# Fitting a minibinder to a bacterial pseudouridine synthase

A protein surface rich in charged and polar groups is already well served by water. A binder has to pay for displacing that water with well-placed hydrogen bonds, while covering whatever nonpolar surface is available. That is the problem facing a 64-residue minibinder at this site on a bacterial pseudouridine synthase, a site built largely from loops.

The target sequence is: MALSYYIVYKPFGVLSQFSGEGNTLGMLSDFPSDVYPVGRLDKDSEGLLLLTNDTRLNHLLLDPNYSHERTYWVQVEGEITDQALKDLESGVEISVNKKIHKTLKAKAERLKDVARLLPERDPPIRFRKNVPDSWIAITLKEGKNRQVRKMTAAVGFPTLRLVRWSLEGLSIKGFGVGDVRLLDGTTLYPTLGISGKGQTSEGIKKPQYQKTKKKKRY

The starting binder is: MIEFEEFLKELLEKVQEEKEDGDEDMTEAFVKEQGRFFYDMYLDFLKGLSKEEFIQDSLNQFFQ

Predicted complex (target, then binder):
């Protein structure tokens, strides 16, 4: 069985799945029938989604014992304060499945010039006159349900836009929204810090845009 | 060794229990699709997990 690896800039409003109703991953490209997303991005989140049929890689990336780093770019309501950044880094209490979880130590920093580096969201964030916003990067070694959103809300700066920017050394830098790229597993494994040897993508069909065949028309 | 149908039933129940506001995209169809992939991963190299460990590992993958 040939292993294949794809990176996607998942658009806002697209589900991290192939089946069911609504906008699915199938609308972005004609993927092999045996590839699946590695983890999940929320419907209202954007950014890096890795797809593969390499079950070992999927397990290693999602097993909490391996603590892989994920960096999110987050637009928050308000001008985030230095104290809020320090609180994000030291850990905050959030509710996960009706239980309090104190988040692990993280990295948090202000971003500049995001409009030059990140495509505009479609649909755009609703304009709010006289309401400031700011952009930050948050790097986590865990991924509780809706964790970034809960963290920023807990420090008083609710999330307006959430983009998964990178997973270890793999990023969406230079991507347009909805872009799909075939990766070479022999480069991907060291980029992700995974031991062993991924499979070459030489001879694997490059991704092509394709309309979703199972998508309902309204 | 857990059968796929039992695994899927357990997974659906736990996803429903853990869903929060904002998780409306975790439909039964989504859970079935991802559950097939998790079960294939189980057959490939996760058989050393107990039933409960495998279900919890799968559930963690939904919420990361």
């Amino acid at each position: 069985m040939a292993l294949s690896y794809y990176i996607v800039y998942k658009p806002f409003g697209v589900l991290s799945q192939f089946s069911g109703e609504g906008n699915t991953l199938g609308m972005l490209s004609d993927f092999p029938s045996d590839v699946y997303p590695v983890g999940r991005l929320d419907k209202d989140s954007e950014g890096l989604l890795l797809l593969t049929n390499d079950t070992r890689l999927n397990h290693l990336l999602l097993d909490p014992n391996y603590s892989h780093e994920r960096t999110y770019w987050v637009q928050v309501e308000g001008e985030i304060t230095d104290q809020a950044l320090k609180d994000l880094e030291s850990g905050v209490e959030i509710s996960v499945n009706k239980k309090i979880h104190k988040t692990l130590k993280a990295k948090a920093e202000r971003l500049k010039d995001v409009a030059r580096l990140l495509p505009e969201r479609d649909p755009p964030i609703r304009f709010r006159k006289n309401v400031p916003d700011s952009w930050i990067a948050i790097t986590l070694k865990e991924g509780k349900n809706r964790q970034v959103r809960k963290m920023t809300a807990a420090v008083g700066f609710p999330t307006l836009r959430l983009v998964r920017w990178s997973l270890e050394g793999l990023s969406i830098k230079g991507f347009g929204v909805g872009d799909v790229r075939l990766l070479d597993g022999t480069t991907l494994y060291p980029t992700l810090g995974i031991s062993g040897k991924g499979q070459t993508s030489e001879g694997i069909k490059k991704p092509q845009y394709q309309k979703t065949k199972k998508k309902k028309r309204y | 060794m857990i059968e796929f149908e039992e695994f899927l039933k357990e997974l659906l129940e736990k996803v429903q229990e853990e869903k929060e506001d904002g998780d409306e995209d975790m439909t039964e169809a989504f859970v079935k699709e991802q559950g097939r992939f998790f079960y294939d991963m189980y057959l490939d190299f996760l058989k050393g997990l107990s039933k409960e460990e495998f279900i919890q590992d799968s559930l963690n993958q939904f919420f990361q």

All structures and binding outcomes here are computer predictions, not measurements. Each mutant is made from the best design so far, called the template, and is compared with it. Replacements are always in the binder, and target residues are labelled as such.

1. D25I+L46H is a predicted loss. One loop position trades a negative charge for a branched hydrocarbon, while another trades a hydrocarbon for a polar ring. Neither the starting binder nor this mutant can be placed reliably on the target, so contacts cannot explain the difference.

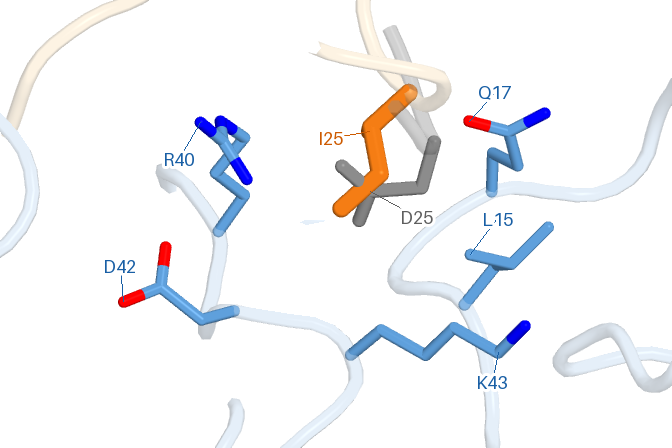
D25I near target L15, Q17, R40, D42 and K43, with the old side chain in gray, the new one in orange and target residues in blue. In every panel, a dashed line is a polar contact in that particular model; a bond that most other predictions lack is treated as absent in the text.

2. E33L+M41L is expected to hurt. Both replacements put leucine into helix 2, removing a carboxylate at one position and a flexible, sulfur-containing chain at the other. The binding mode remains uncertain, and the two effects cannot be separated.

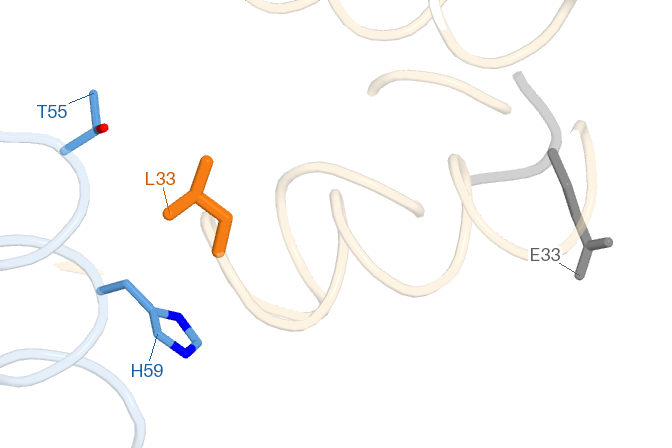
E33L with target T55 and H59, with the old binder laid onto the new pose.

3. With F30Y+E33T, the modelled interface deteriorates. In helix 2, the ring at position 30 acquires a hydroxyl and the long glutamate becomes a short, branched threonine. There is still no dependable pose to interpret, and the starting binder remains the template.

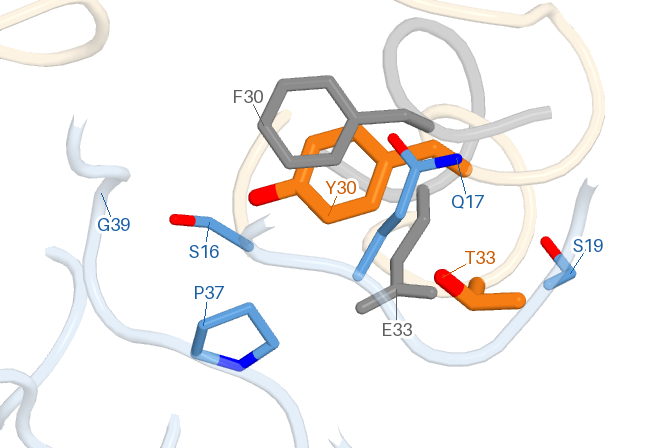
F30Y+E33T with target S16, Q17, S19, P37 and G39, with the old binder laid onto the new pose.

4. With M26I+F45H, the modelled interface improves, and the binder takes up a well-defined position. I26, in a loop, rests against target R40. H45, in helix 2, packs against target T55 and R56, hydrogen bonding to the former and to the backbone of the latter. Histidine keeps a flat ring but adds nitrogens that phenylalanine lacks, which plausibly suits this polar patch. Either replacement could be responsible, and both enter the template.

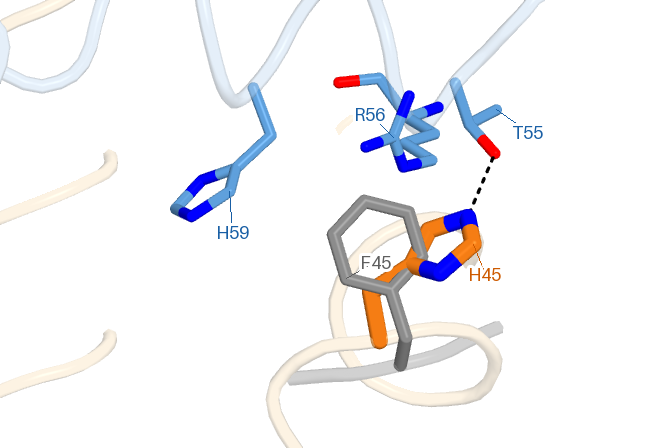
F45H beside target T55, R56 and H59.

5. I26Y+Q64D gives a predicted loss. In the template, I26 lies on target R40, while the terminal Q64 hydrogen bonds to target R70 and the backbone of target L62 and touches target G143. The mutant no longer docks convincingly. Tyrosine may be too bulky, or aspartate too short and unable to donate a hydrogen bond, but the pair leaves this open.

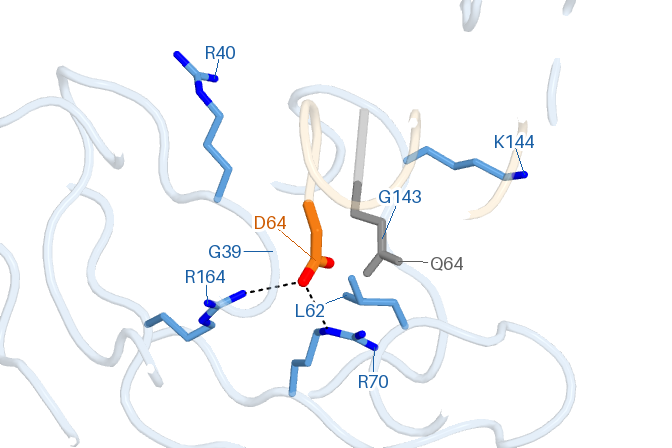
Q64D among target residues including L62, R70, G143 and K144.

6. E20S+M41N leaves the modelled interface about level. The loop residue E20 gives up a salt bridge to target K150 and a hydrogen bond to the backbone of target N97, and serine only grazes target N145. In helix 2, N41 loses methionine's packing against target T55, N58 and H59. Binder E18, G22 and D25 also shed contacts, while D57 gains one with target H59. The contacts do not explain why so much change costs so little. The template is kept.

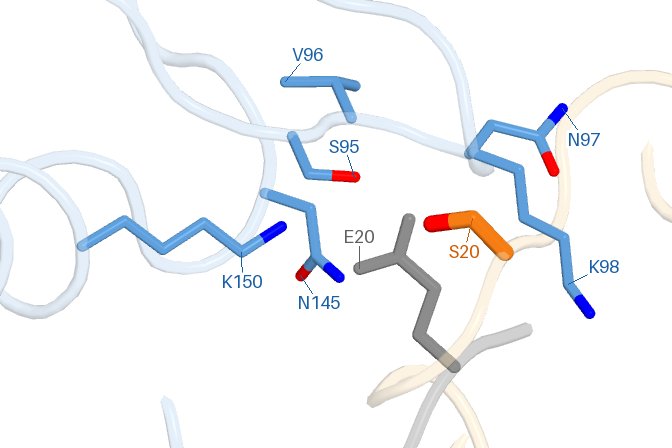
E20S with target residues including N97, K98, N145 and K150.

7. N60K is expected to help. Both side chains, on helix 3, merely brush target P64, and the differences appear elsewhere. Binder E33 now packs against target Y36, Q34 hydrogen bonds to the backbone of target P37, and D23 is no longer close to the like charge of target D42. The benefit may be indirect, perhaps a small shift in how this acidic binder sits. K60 is carried forward.

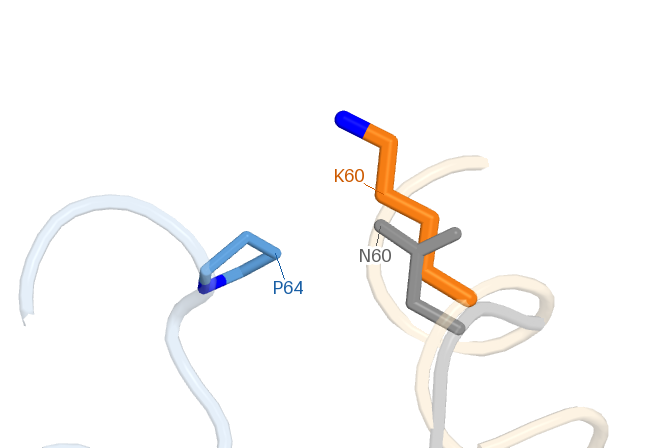
N60K next to target P64.

8. H45Y brings a large predicted loss. Histidine's packing and hydrogen bonds at target T55 and R56 give way to a complex with no trustworthy pose. Tyrosine is also aromatic and polar, but it is longer and carries its polar group at the tip, so it probably cannot reproduce the geometry of the smaller ring.

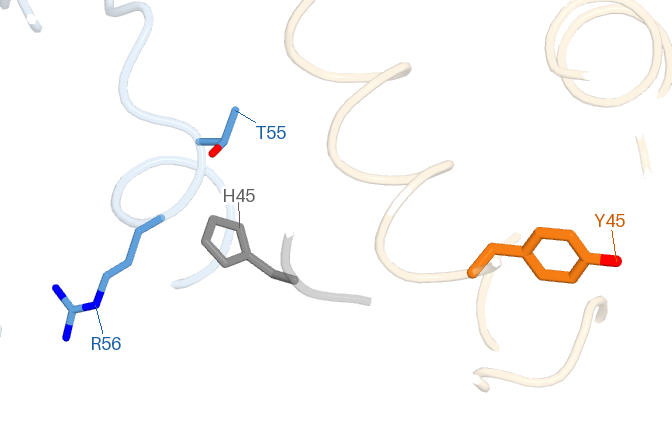
H45Y with target T55 and R56, with the mutant laid onto the earlier design's pose.

9. With E33S, the modelled interface deteriorates sharply. From helix 2, glutamate lies against target Q17, F18 and Y36, and hydrogen bonds to the backbone of target F18 and S19 as well as to the latter's side chain. Serine keeps only a faint touch on target S19. Binder Q34 and D44 also lose hydrogen bonds, and new ones from Q61 do not compensate. Serine seems too short to hold this target loop.

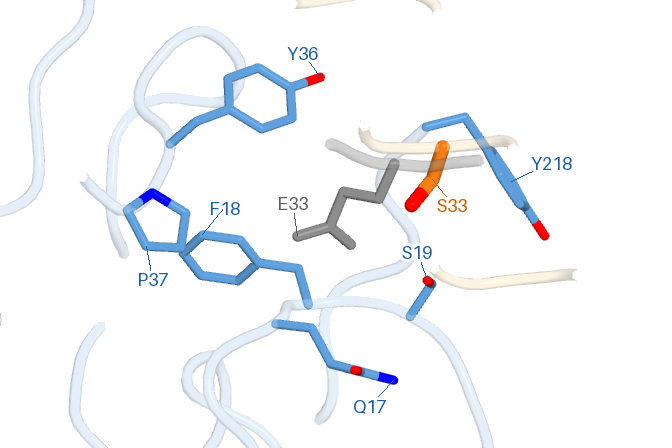
E33S with target residues including Q17, F18, S19 and Y36.

10. E33D+D44E is a predicted loss. Both charges are preserved, and E44, on helix 2, retains the hydrogen bond to target T55. D33, however, only packs against target S19, without glutamate's hydrogen bonds, and binder Q34 and H45 lose their bonds to the target backbone. Although the replacements are not separated, the contacts suggest that position 33 needs reach and that charge alone is insufficient.

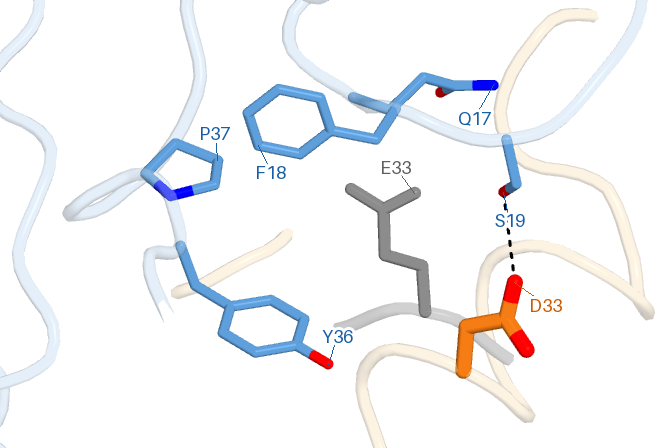
E33D facing target Q17, F18, S19, Y36 and P37.

11. E20Q is expected to hurt. Glutamine keeps the hydrogen bond to the backbone of target N97 and adds others to that residue's side chain and the backbone of target K98. The salt bridge to target K150 disappears, along with contacts from binder E18, G22 and F63. It is tempting to blame the charge, but mutant 6 loses the same bridge with little effect, so that cannot be the whole explanation.

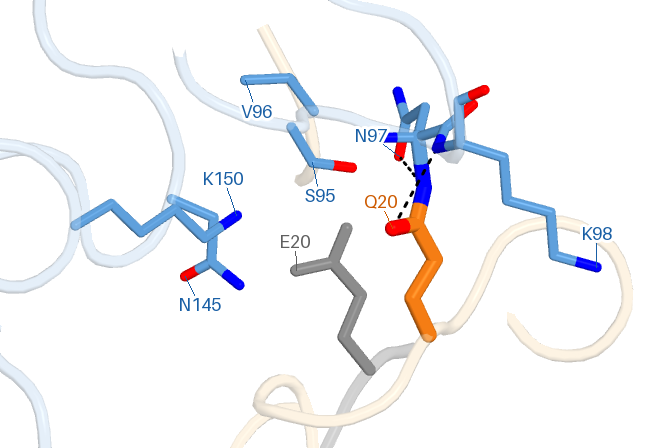
E20Q near target S95, V96, N97, K98, N145 and K150.

12. A29N+F37L produces a large predicted loss. Within helix 2, N29 settles against target G20, where alanine lightly touched target Q17, S19 and G20. The F37 ring spans target Y36, T52, N53, T55 and N58, whereas leucine reaches only target Y36. The hydrogen bond from binder Q34 goes too. Losing the broad ring is the likelier cause, though N29 may contribute.

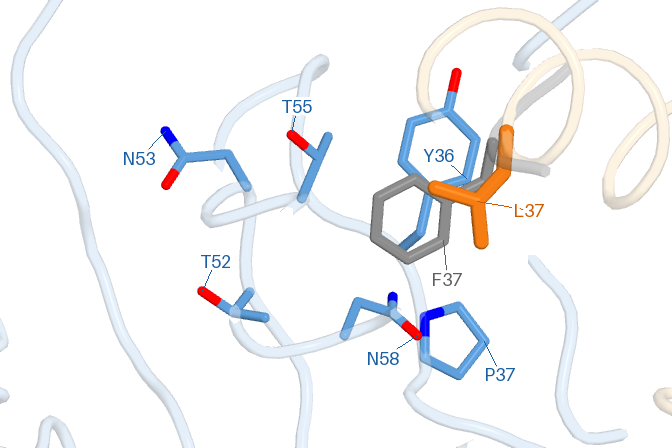
F37L with target Y36, P37, T52, N53, T55 and N58.

13. F62I improves the modelled interface. This helix 3 position makes only glancing contact with target R40 before and after, so the contacts offer no explanation. The smaller side chain might fit better within the binder itself. I62 joins the template.

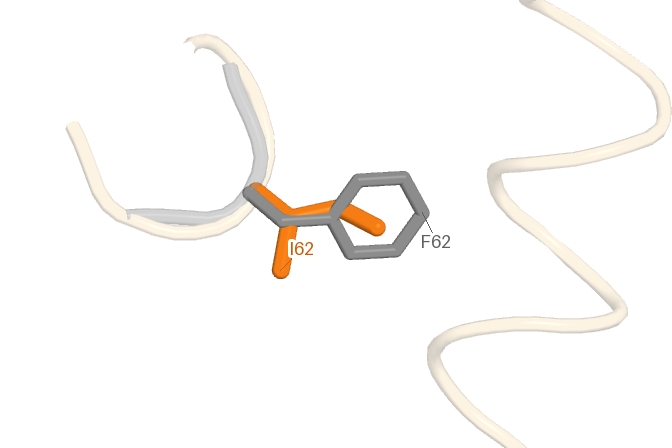
F62I, with no target residue close enough to be drawn.

14. D57L is a predicted gain. Aspartate at this helix 3 position has no lasting partner on the target, and leucine just reaches target P64. A nonpolar side chain may sit more comfortably near proline, and leucine generally favors a helix more than aspartate does, but so light a contact supports only a tentative reading. L57 is carried forward.

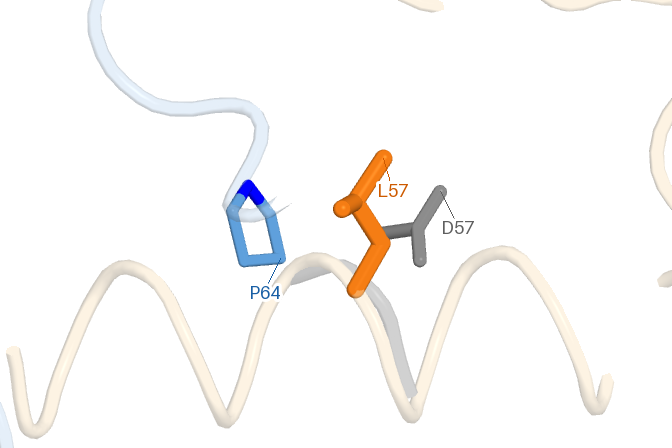
D57L next to target P64.

15. F38M makes little predicted difference. Phenylalanine on helix 2 skims target N58, whereas methionine packs against target L62, which binder L57 and K60 now engage as well. Meanwhile, F63 loses its backbone hydrogen bond with target N145. These changes may cancel, and the template keeps F38.

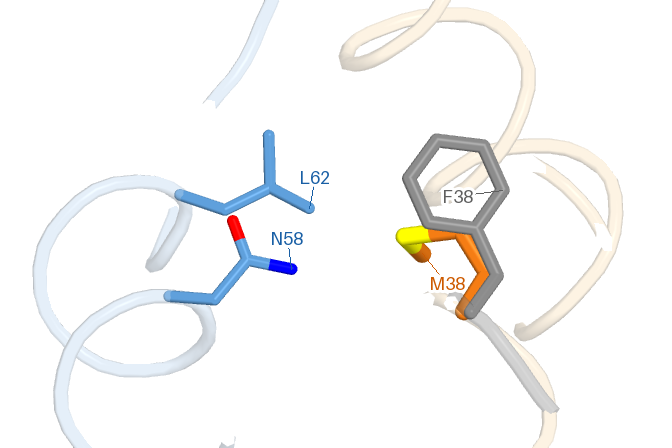
F38M with target N58 and L62.

16. With E18D, the modelled interface is essentially unchanged. The shorter acid on helix 1 still lies against target N97 and adds a hydrogen bond to it. Such a bond may do little more than replace one with water. E18 stays.

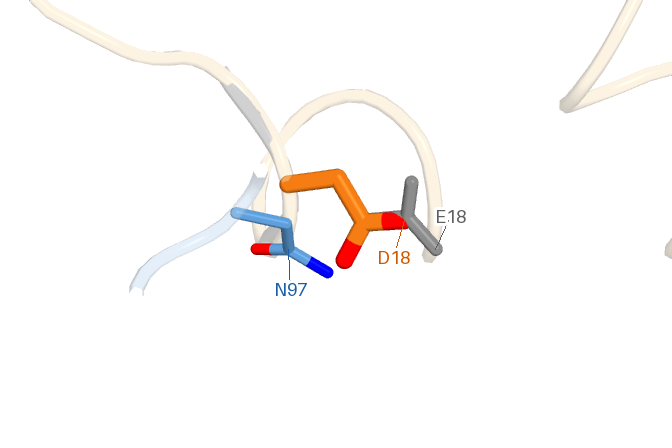
E18D beside target N97.

17. D44A is expected neither to help nor to hurt. Alanine gives up aspartate's hydrogen bond and most of its packing at target T55, while binder R36 gains a contact with target Y36. The bond appears dispensable, or else is offset by the new contact. The template retains D44.

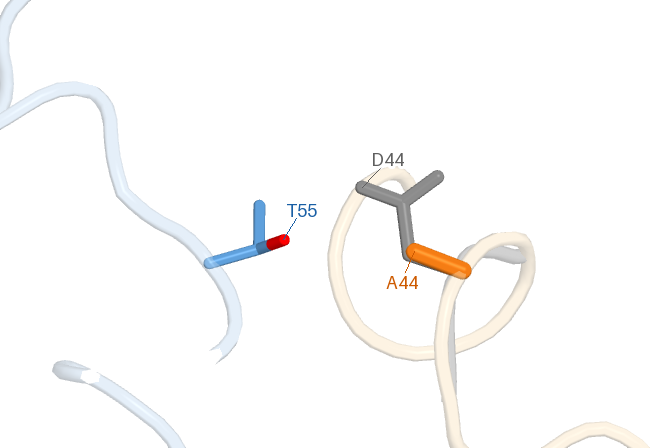
D44A beside target T55.

18. E3D+H45Y makes the modelled interface deteriorate severely. Position 3, near the binder's N terminus, has no stable target contact with either acid. Y45 still leans on target R56 but lacks histidine's hydrogen bonds, and binder E33, Q34 and F37 lose contacts with target Y36, P37 and T52, respectively. Since H45Y alone is a large predicted loss in mutant 8, tyrosine is the probable cause here too.

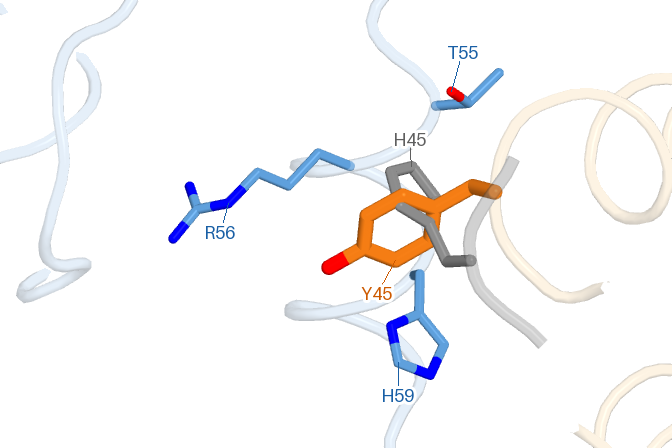
H45Y with target T55, R56 and H59.

The best design overall is mutant 14, which carries M26I+F45H+D57L+N60K+F62I. Its modelled interface is confidently placed and represents a large predicted gain over the start.

Its sequence is: MIEFEEFLKELLEKVQEEKEDGDEDITEAFVKEQGRFFYDMYLDHLKGLSKEEFIQLSLKQIFQ

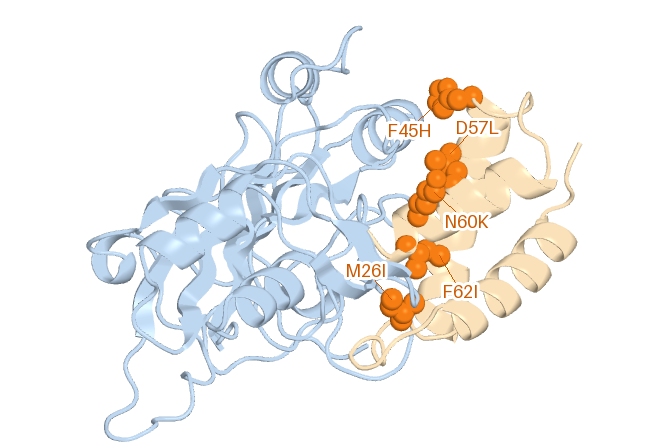
The whole final complex, with the target in pale blue, the binder in pale orange and the side chains that differ from the start as orange spheres.

For this target, the predictions favor a binder anchored through helix 2. Position 33 does best with glutamate, long enough to hydrogen bond to the target loop at F18 and S19. Position 37 appears to need a broad aromatic ring across target Y36 and its neighbors, though that evidence comes from a double mutant. Position 45 favors histidine, whose compact polar ring both packs and hydrogen bonds at target T55 and R56.

Around these anchors, the predictions support I26 against target R40, E20 near target N97 and K150, and Q64 at target R70, although positions 26 and 64 are never changed alone. On helix 3 they prefer L57, K60 and I62, even though these hardly touch the target. Positions 18, 38 and 44 have some latitude, accepting aspartate, methionine and alanine, respectively.

The replacements to avoid, as modelled, are shorter side chains at 33, tyrosine at 45, glutamine at 20 and probably leucine at 37. Keeping a residue's chemical class or adding a hydrogen bond is no guarantee of a predicted gain, because the anchors seem to depend on side-chain length and shape as well.